Engineer: The target is competence protein TfoX from Alphaproteobacteria: MSVRPETRDYILDQLSAAGDVSARRMFGEMGLYCDGKFVGVICNDELFFKQTEQGRAFLPRLGLRPPYPGAHPYLHVTGDVLEDAGRAAELLKITTAALPMPPPRRPSRRKRAIRSEGEPSA

The starting minibinder is: QNPEEFFSMYDYLQMVKEMGAEGLSPEELDIIVDLAWQYIAEELDEDEDIDEEGEEVMAEMLEIAKEYLENR

Backbone model:
């Protein structure tokens, strides 16, 4: 695995002031979400936020790096920034506000279960 | 048996790039990646352990990418 549970928990704790922050594991990486928006990833115990003009302006010394080979560059949130929870959370707030609303959602599996094969006979 | 122990986002990106060939822009790739992460957040809430079902998740993510590319 590329993301240790201790690293995930620390990152979520440090970012918690930004809003409703959560993570979802996919393969060896983790997706980071804030207030329902996909905002970044955790890969190899390193934190990356989607880049925005506003986020780059807030912390211009942070570099852009693909979180994994071939990916679009993200803002690499280094350990010294993450250690400052107030600044890290502010960067995440700025990033979340700048990102567009997510695209329309697919129908939920929960809806599939309710409408199963039995309904037409009734 | 024999495959990698689990997939990665790197593997996904390579498959998507092959699918899009010379017609895939960096912006389009970024959109496809966003759709994949949205699928994870919304469709897999009930199951947080993806390693055991990685092939099925990979296949669904590839279908999402394919639909995007066919409808762009």
């Amino acid at each position: 695995m590329s993301v240790r549970p201790e690293t995930r928990d620390y990152i979520l704790d440090q970012l918690s002031a930004a809003g409703d922050v959560s993570a979802r594991r996919m393969f060896g990486e983790m997706g980071l979400y804030c207030d329902g928006k996909f905002v970044g990833v955790i890969c190899n115990d390193e934190l990356f936020f989607k880049q925005t003009e506003q986020g780059r302006a807030f912390l211009p010394r942070l570099g852009l790096r693909p979180p994994y080979p071939g990916a679009h560059p993200y803002l690499h949130v280094t350990g010294d920034v993450l250690e400052d929870a107030g600044r890290a959370a502010e960067l995440l707030k700025i990033t979340t506000a700048a990102l567009p609303m997510p695209p329309p959602r697919r129908p939920s599996r929960r809806k599939r279960a309710i409408r199963s094969e039995g309904e037409p006979s009734a | 048996q024999n495959p990698e122990e689990f997939f990665s986002m790197y593997d996904y990106l390579q498959m998507v790039k092959e699918m899009g060939a010379e017609g895939l822009s960096p912006e389009e790739l970024d959109i496809i990646v966003d759709l994949a992460w949205q699928y994870i957040a919304e469709e897999l809430d009930e199951d947080e352990d993806i390693d055991e079902e990685g092939e099925e998740v990979m296949a669904e993510m590839l279908e999402i990418a394919k639909e995007y590319l066919e409808n762009r």

Analyst: All structures and outcomes here are computed predictions, so real binding may differ.

Engineer: The first mutant has L13->I and L44->Y. Binder L13 touches target Y68, G70 and A71; loop residue L44 has no steady partner. Does it at least match its parent, the starting design?

Analyst: Yes, it is predicted to surpass it, and becomes the parent. I13 keeps those contacts, while Y44's backbone hydrogen-bonds to target R24. That bond may help, though neither substitution is tested alone.

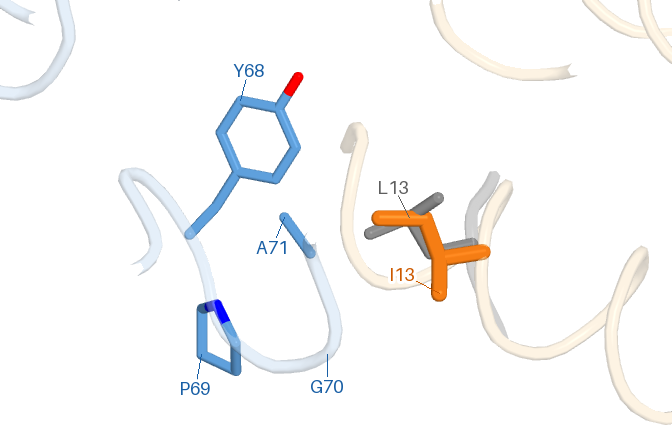
L13->I beside target Y68, G70 and A71, with the old side chain gray, the new orange and target residues blue. Dashes in these pictures mark polar contacts in a single prediction; the text follows the consensus of the predictions, so the two can differ.

Engineer: Binder I50, in a loop, grazes target R25. Would you expect I50->P to loosen the hold?

Analyst: No, the predicted hold tightens, and P50 is kept. It rests against R25, and binder D51 gains a hydrogen bond to target G28's backbone. Proline may stiffen the loop in a useful shape.

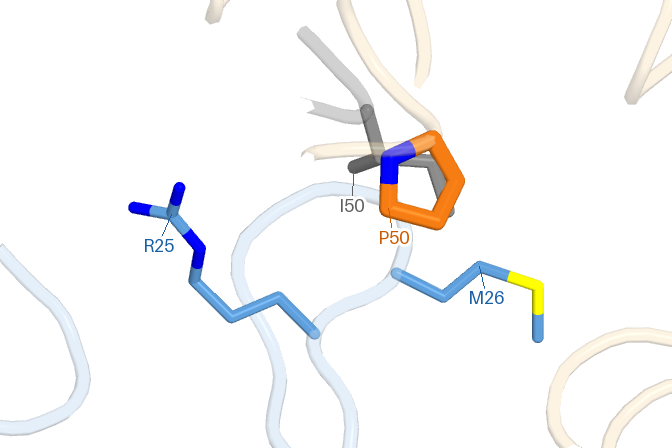
I50->P with target R25 and M26.

Engineer: Binder E53 forms a salt bridge with target R110. True or false: E53->I weakens binding.

Analyst: True, as modelled, so the parent stays. Isoleucine makes no steady contact, and losing the charge pair probably hurts.

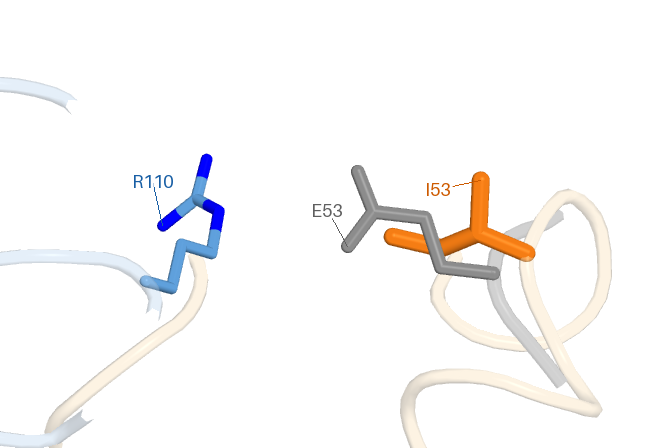
E53->I with target R110.

Engineer: Binder E42, in helix 2, pairs with target R105. Is E42->A at least as good as the parent?

Analyst: Yes, it is predicted to roughly match the parent, which stays. Alanine loses the salt bridge, suggesting this one is dispensable.

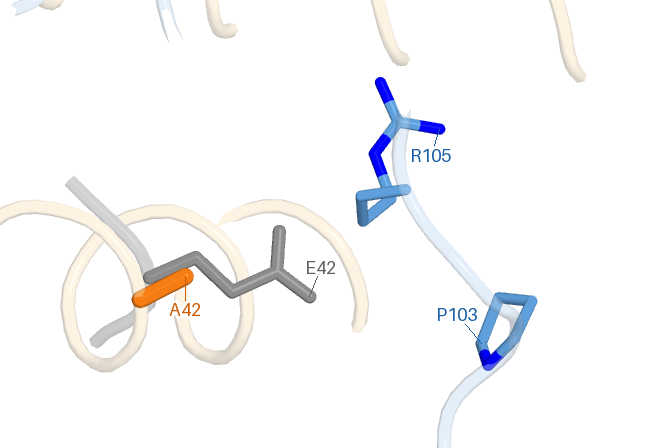
E42->A with target P103 and R105.

Engineer: Binder E53 pairs with target R110, and M58 in helix 3 touches target F27. Would E53->Y with M58->V loosen the hold?

Analyst: Yes, the modelled hold loosens, so neither is kept. V58 still meets F27, but Y53 only brushes R110. The missing salt bridge is again a plausible cause.

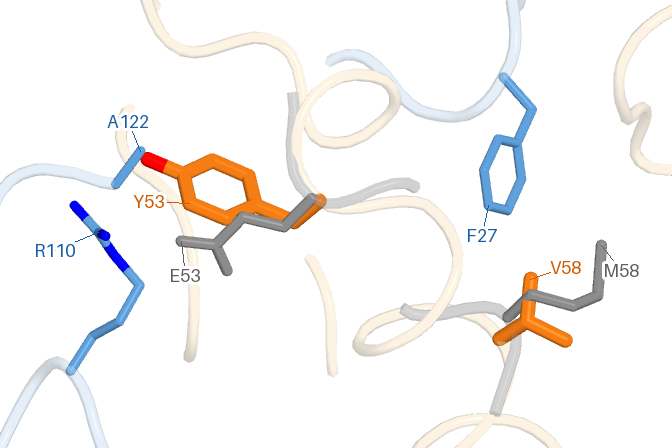
E53->Y and M58->V with target F27 and R110.

Engineer: Binder E22 has no steady partner, while A41 touches target Y33. True or false: E22->P with A41->P weakens binding.

Analyst: True, in the prediction, and both are dropped. The binder shifts, P41 grazes target R24, and binder D30 loses its salt bridge to target K50. Proline may distort helix 2, though either substitution could be responsible.

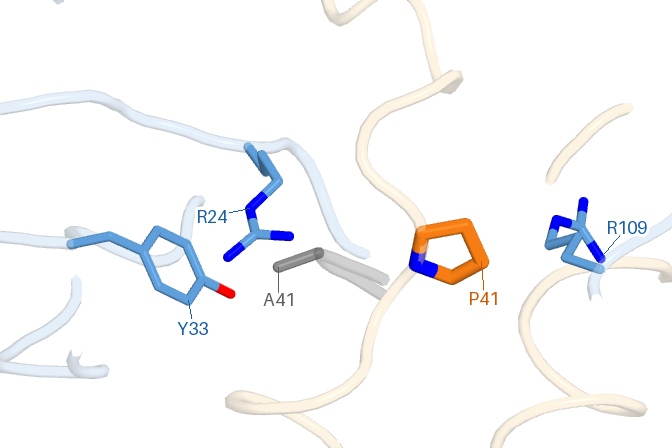
A41->P with target R24, Y33 and R109.

Engineer: Binder E43's backbone hydrogen-bonds to target R110, and binder E48 pairs with that arginine. Does E43->D with E48->M reach the parent's level?

Analyst: Yes, predicted binding is about equal, and the parent stays. D43 keeps its bond and adds target R105, S108 and K111; M48 touches R110 without a salt bridge. Gains and losses may cancel.

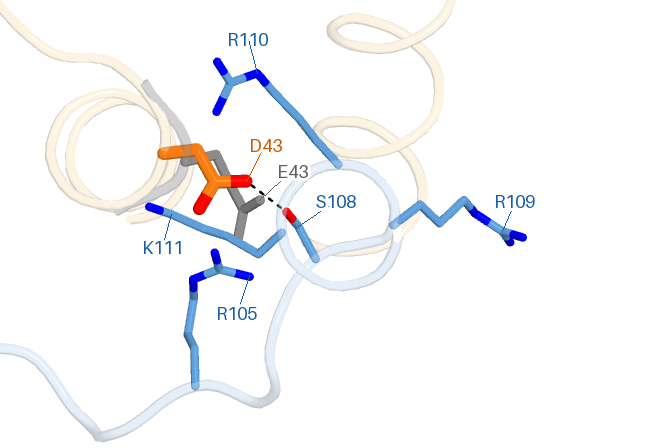
E43->D with target R105, S108, R110 and K111.

Engineer: Binder W37, in helix 2, nestles among target M26, E29, M30, G31, F38 and V41; binder E53 pairs with target R110. Would W37->M with E53->Q loosen the hold?

Analyst: Yes, it is expected to loosen greatly, so both are dropped. M37 reaches only target M26, Y33 and F38, and Q53 has no steady partner. Methionine probably underfills the pocket, but the lost charge may share the blame.

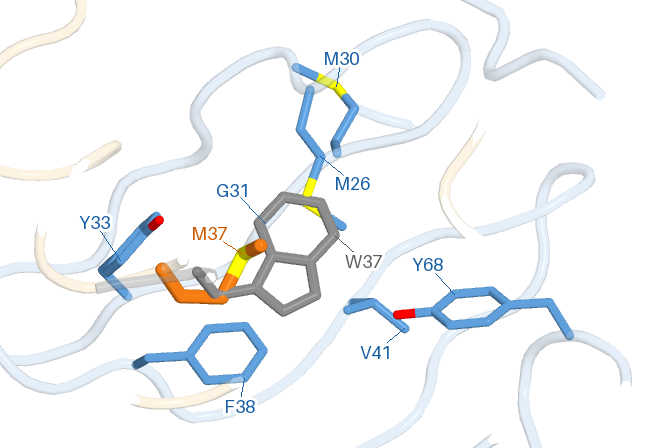
W37->M with target M26, M30, Y33, F38 and V41.

Engineer: Binder Y44 bonds to target R24 and leans on target R110. True or false: Y44->W weakens binding.

Analyst: False, predicted binding barely shifts, and Y44 stays. Tryptophan keeps the backbone bond to R24 but loses R110, suggesting that second contact matters little.

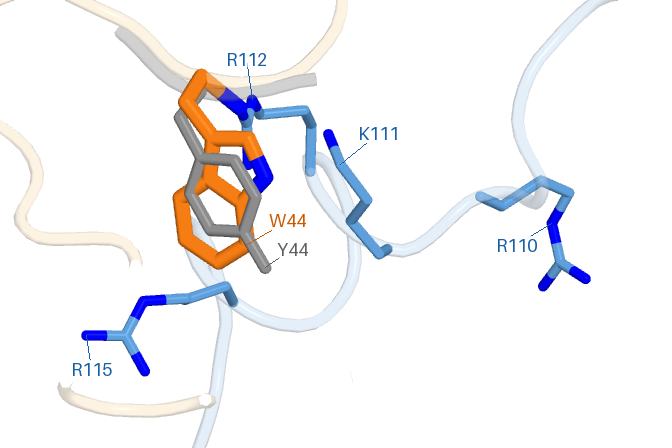
Y44->W with target R110, K111, R112 and R115.

Engineer: Binder Q38, in helix 2, touches target P102, and Y44 meets target R24 and R110. Does Q38->L with Y44->Q at least match the parent?

Analyst: No, it is predicted to fall far short and is dropped. L38 adds target F38, but Q44 loses the R24 bond, and binder I40 and E46 lose packing against R24. An aromatic residue at 44 may brace this region, though L38's effect isn't separated.

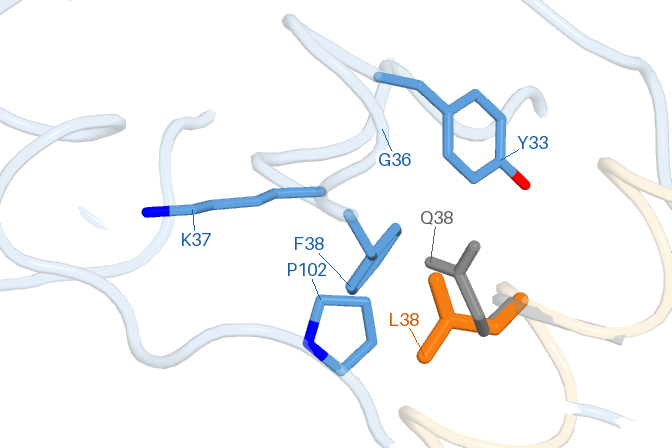
Q38->L with target Y33, F38 and P102.

Engineer: Binder A41 touches target Y33, and E42 pairs with target R105. Would you expect A41->K with E42->D to loosen the hold?

Analyst: No, the modelled hold tightens, making this the parent. K41 lies against target Y33 and R24, while D42 touches R105 without a salt bridge. Lysine's long chain may pack well enough to offset the like charge of R24, but neither substitution can be credited alone.

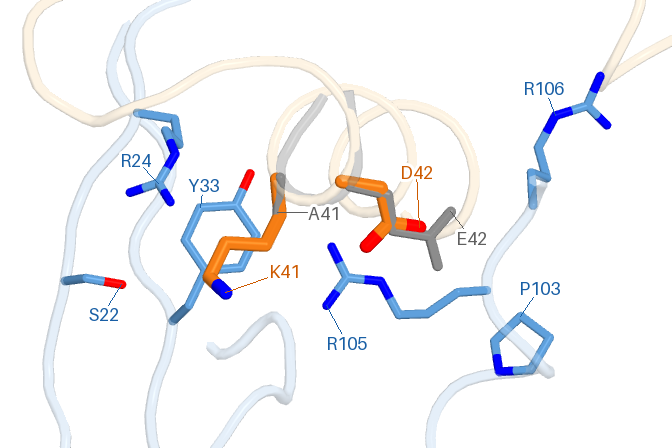
A41->K and E42->D with target R24, Y33 and R105.

Engineer: In this parent, binder loop residue E48 only brushes target R25. True or false: E48->L weakens binding.

Analyst: True, predicted binding is far weaker, so E48 stays. Leucine has no steady partner, binder D49 loses target R25, and D51 loses its bond to target G28. The loop may rearrange. Methionine is tolerated here alongside E43->D in the earlier parent, so charge alone is a doubtful explanation.

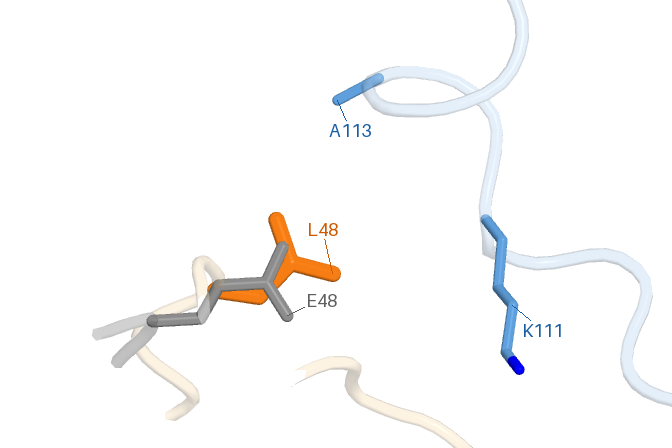
E48->L with target K111 and A113.

Engineer: Binder M9, in helix 1, touches target M26 and Y68; L29, in helix 2, grazes target G70. Does M9->I with L29->F clear the parent's bar?

Analyst: No, it falls far short in the prediction and is dropped. I9 trades target M26 for E29, F29 makes only glancing contact, and binder I13 loses target G70 and A71. Either substitution might unseat helix 1.

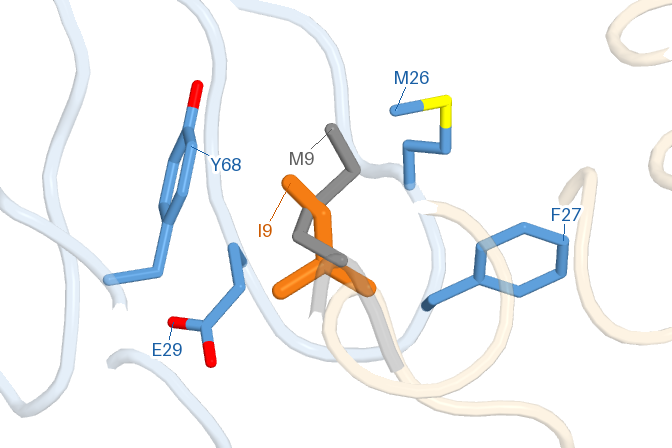
M9->I with target M26, F27, E29 and Y68.

Engineer: Binder loop residue E46 skims target A23 and R24; I64, in helix 3, touches target R106. Would E46->L with I64->M loosen the hold?

Analyst: Yes, the computed hold loosens greatly, and neither is kept. L46 skims the same residues, but M64 loses R106, as does binder E67, which had a salt bridge to it. Releasing that arginine may contribute.

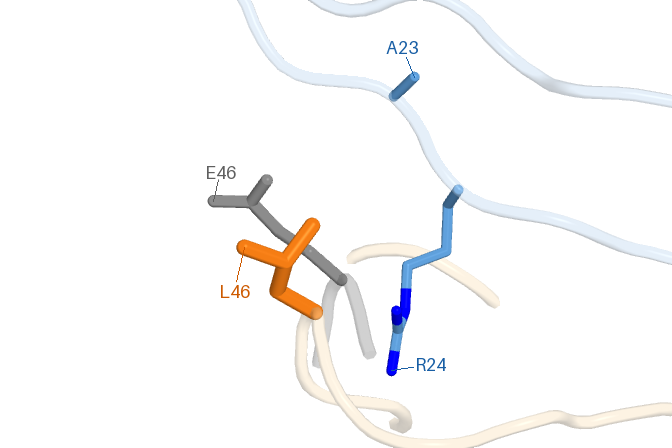
E46->L with target A23 and R24.

Engineer: Binder D42 touches target R105, and E53 now pairs with target R112. True or false: D42->P with E53->A weakens binding.

Analyst: True, expected binding is far weaker, so the parent stays. The binder shifts, P42 meets target M26, and A53 has no steady partner. A strained helix 2 may compound the lost salt bridge.

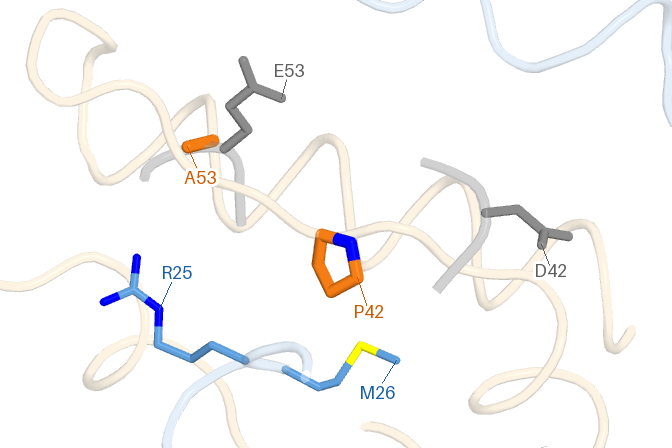
D42->P and E53->A with target R25 and M26, the old binder laid onto the new pose.

Engineer: Binder L35, in helix 2, touches target P103, and E53 pairs with target R112. Is L35->M with E53->Q at least as good as the parent?

Analyst: No, it is predicted to fall short and is dropped. Neither new residue makes steady contact. Glutamine has glutamate's shape without its charge, which fits a need for an acid here, though losing P103 could also matter.

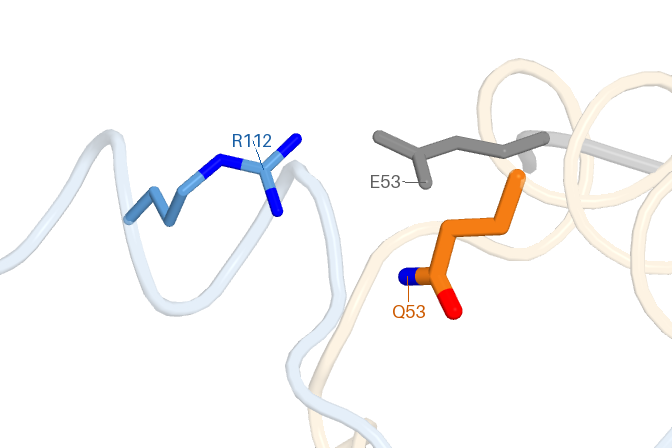
E53->Q with target R112.

Engineer: Which design is best overall?

Analyst: The one carrying L13->I, A41->K, E42->D, L44->Y and I50->P, predicted to bind far better than the start, with a confidently modelled interface: QNPEEFFSMYDYIQMVKEMGAEGLSPEELDIIVDLAWQYIKDEYDEDEDPDEEGEEVMAEMLEIAKEYLENR

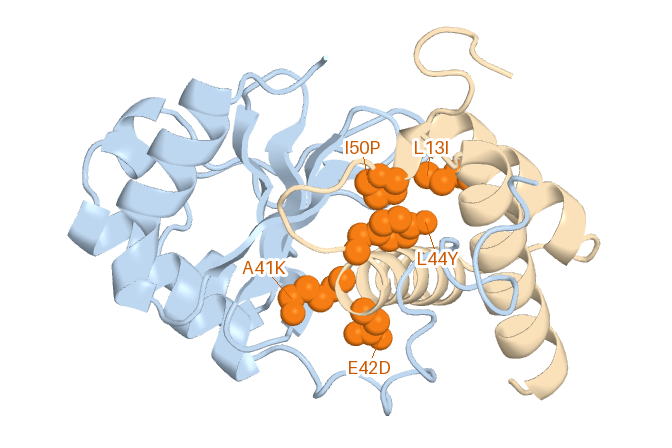
The final complex, with the target pale blue, the binder pale orange and side chains that differ from the start as orange spheres.

Engineer: What does this target want from a binder?

Analyst: The predictions favor a hydrophobic center flanked by acids. Binder W37 fills the pocket around target M26, M30 and F38; M9 and I13 cover target Y68; and F7, V57, M58 and M61 surround target F27. In the binder's loop, they favor an aromatic at 44, proline at 50 and glutamate at 53, near the target's arginine-rich tail. Binder D30 and D34 pair with target K50, and E60 and E67 with target R106, though no substitution tests these four. Binder K41 and D42 are favored as a pair.

The predictions argue against neutralizing binder E53 or placing leucine at 48. With less certainty, because these come in pairs of substitutions, they also disfavor shrinking W37, putting proline in helix 2, and replacing M9, L35 or I64.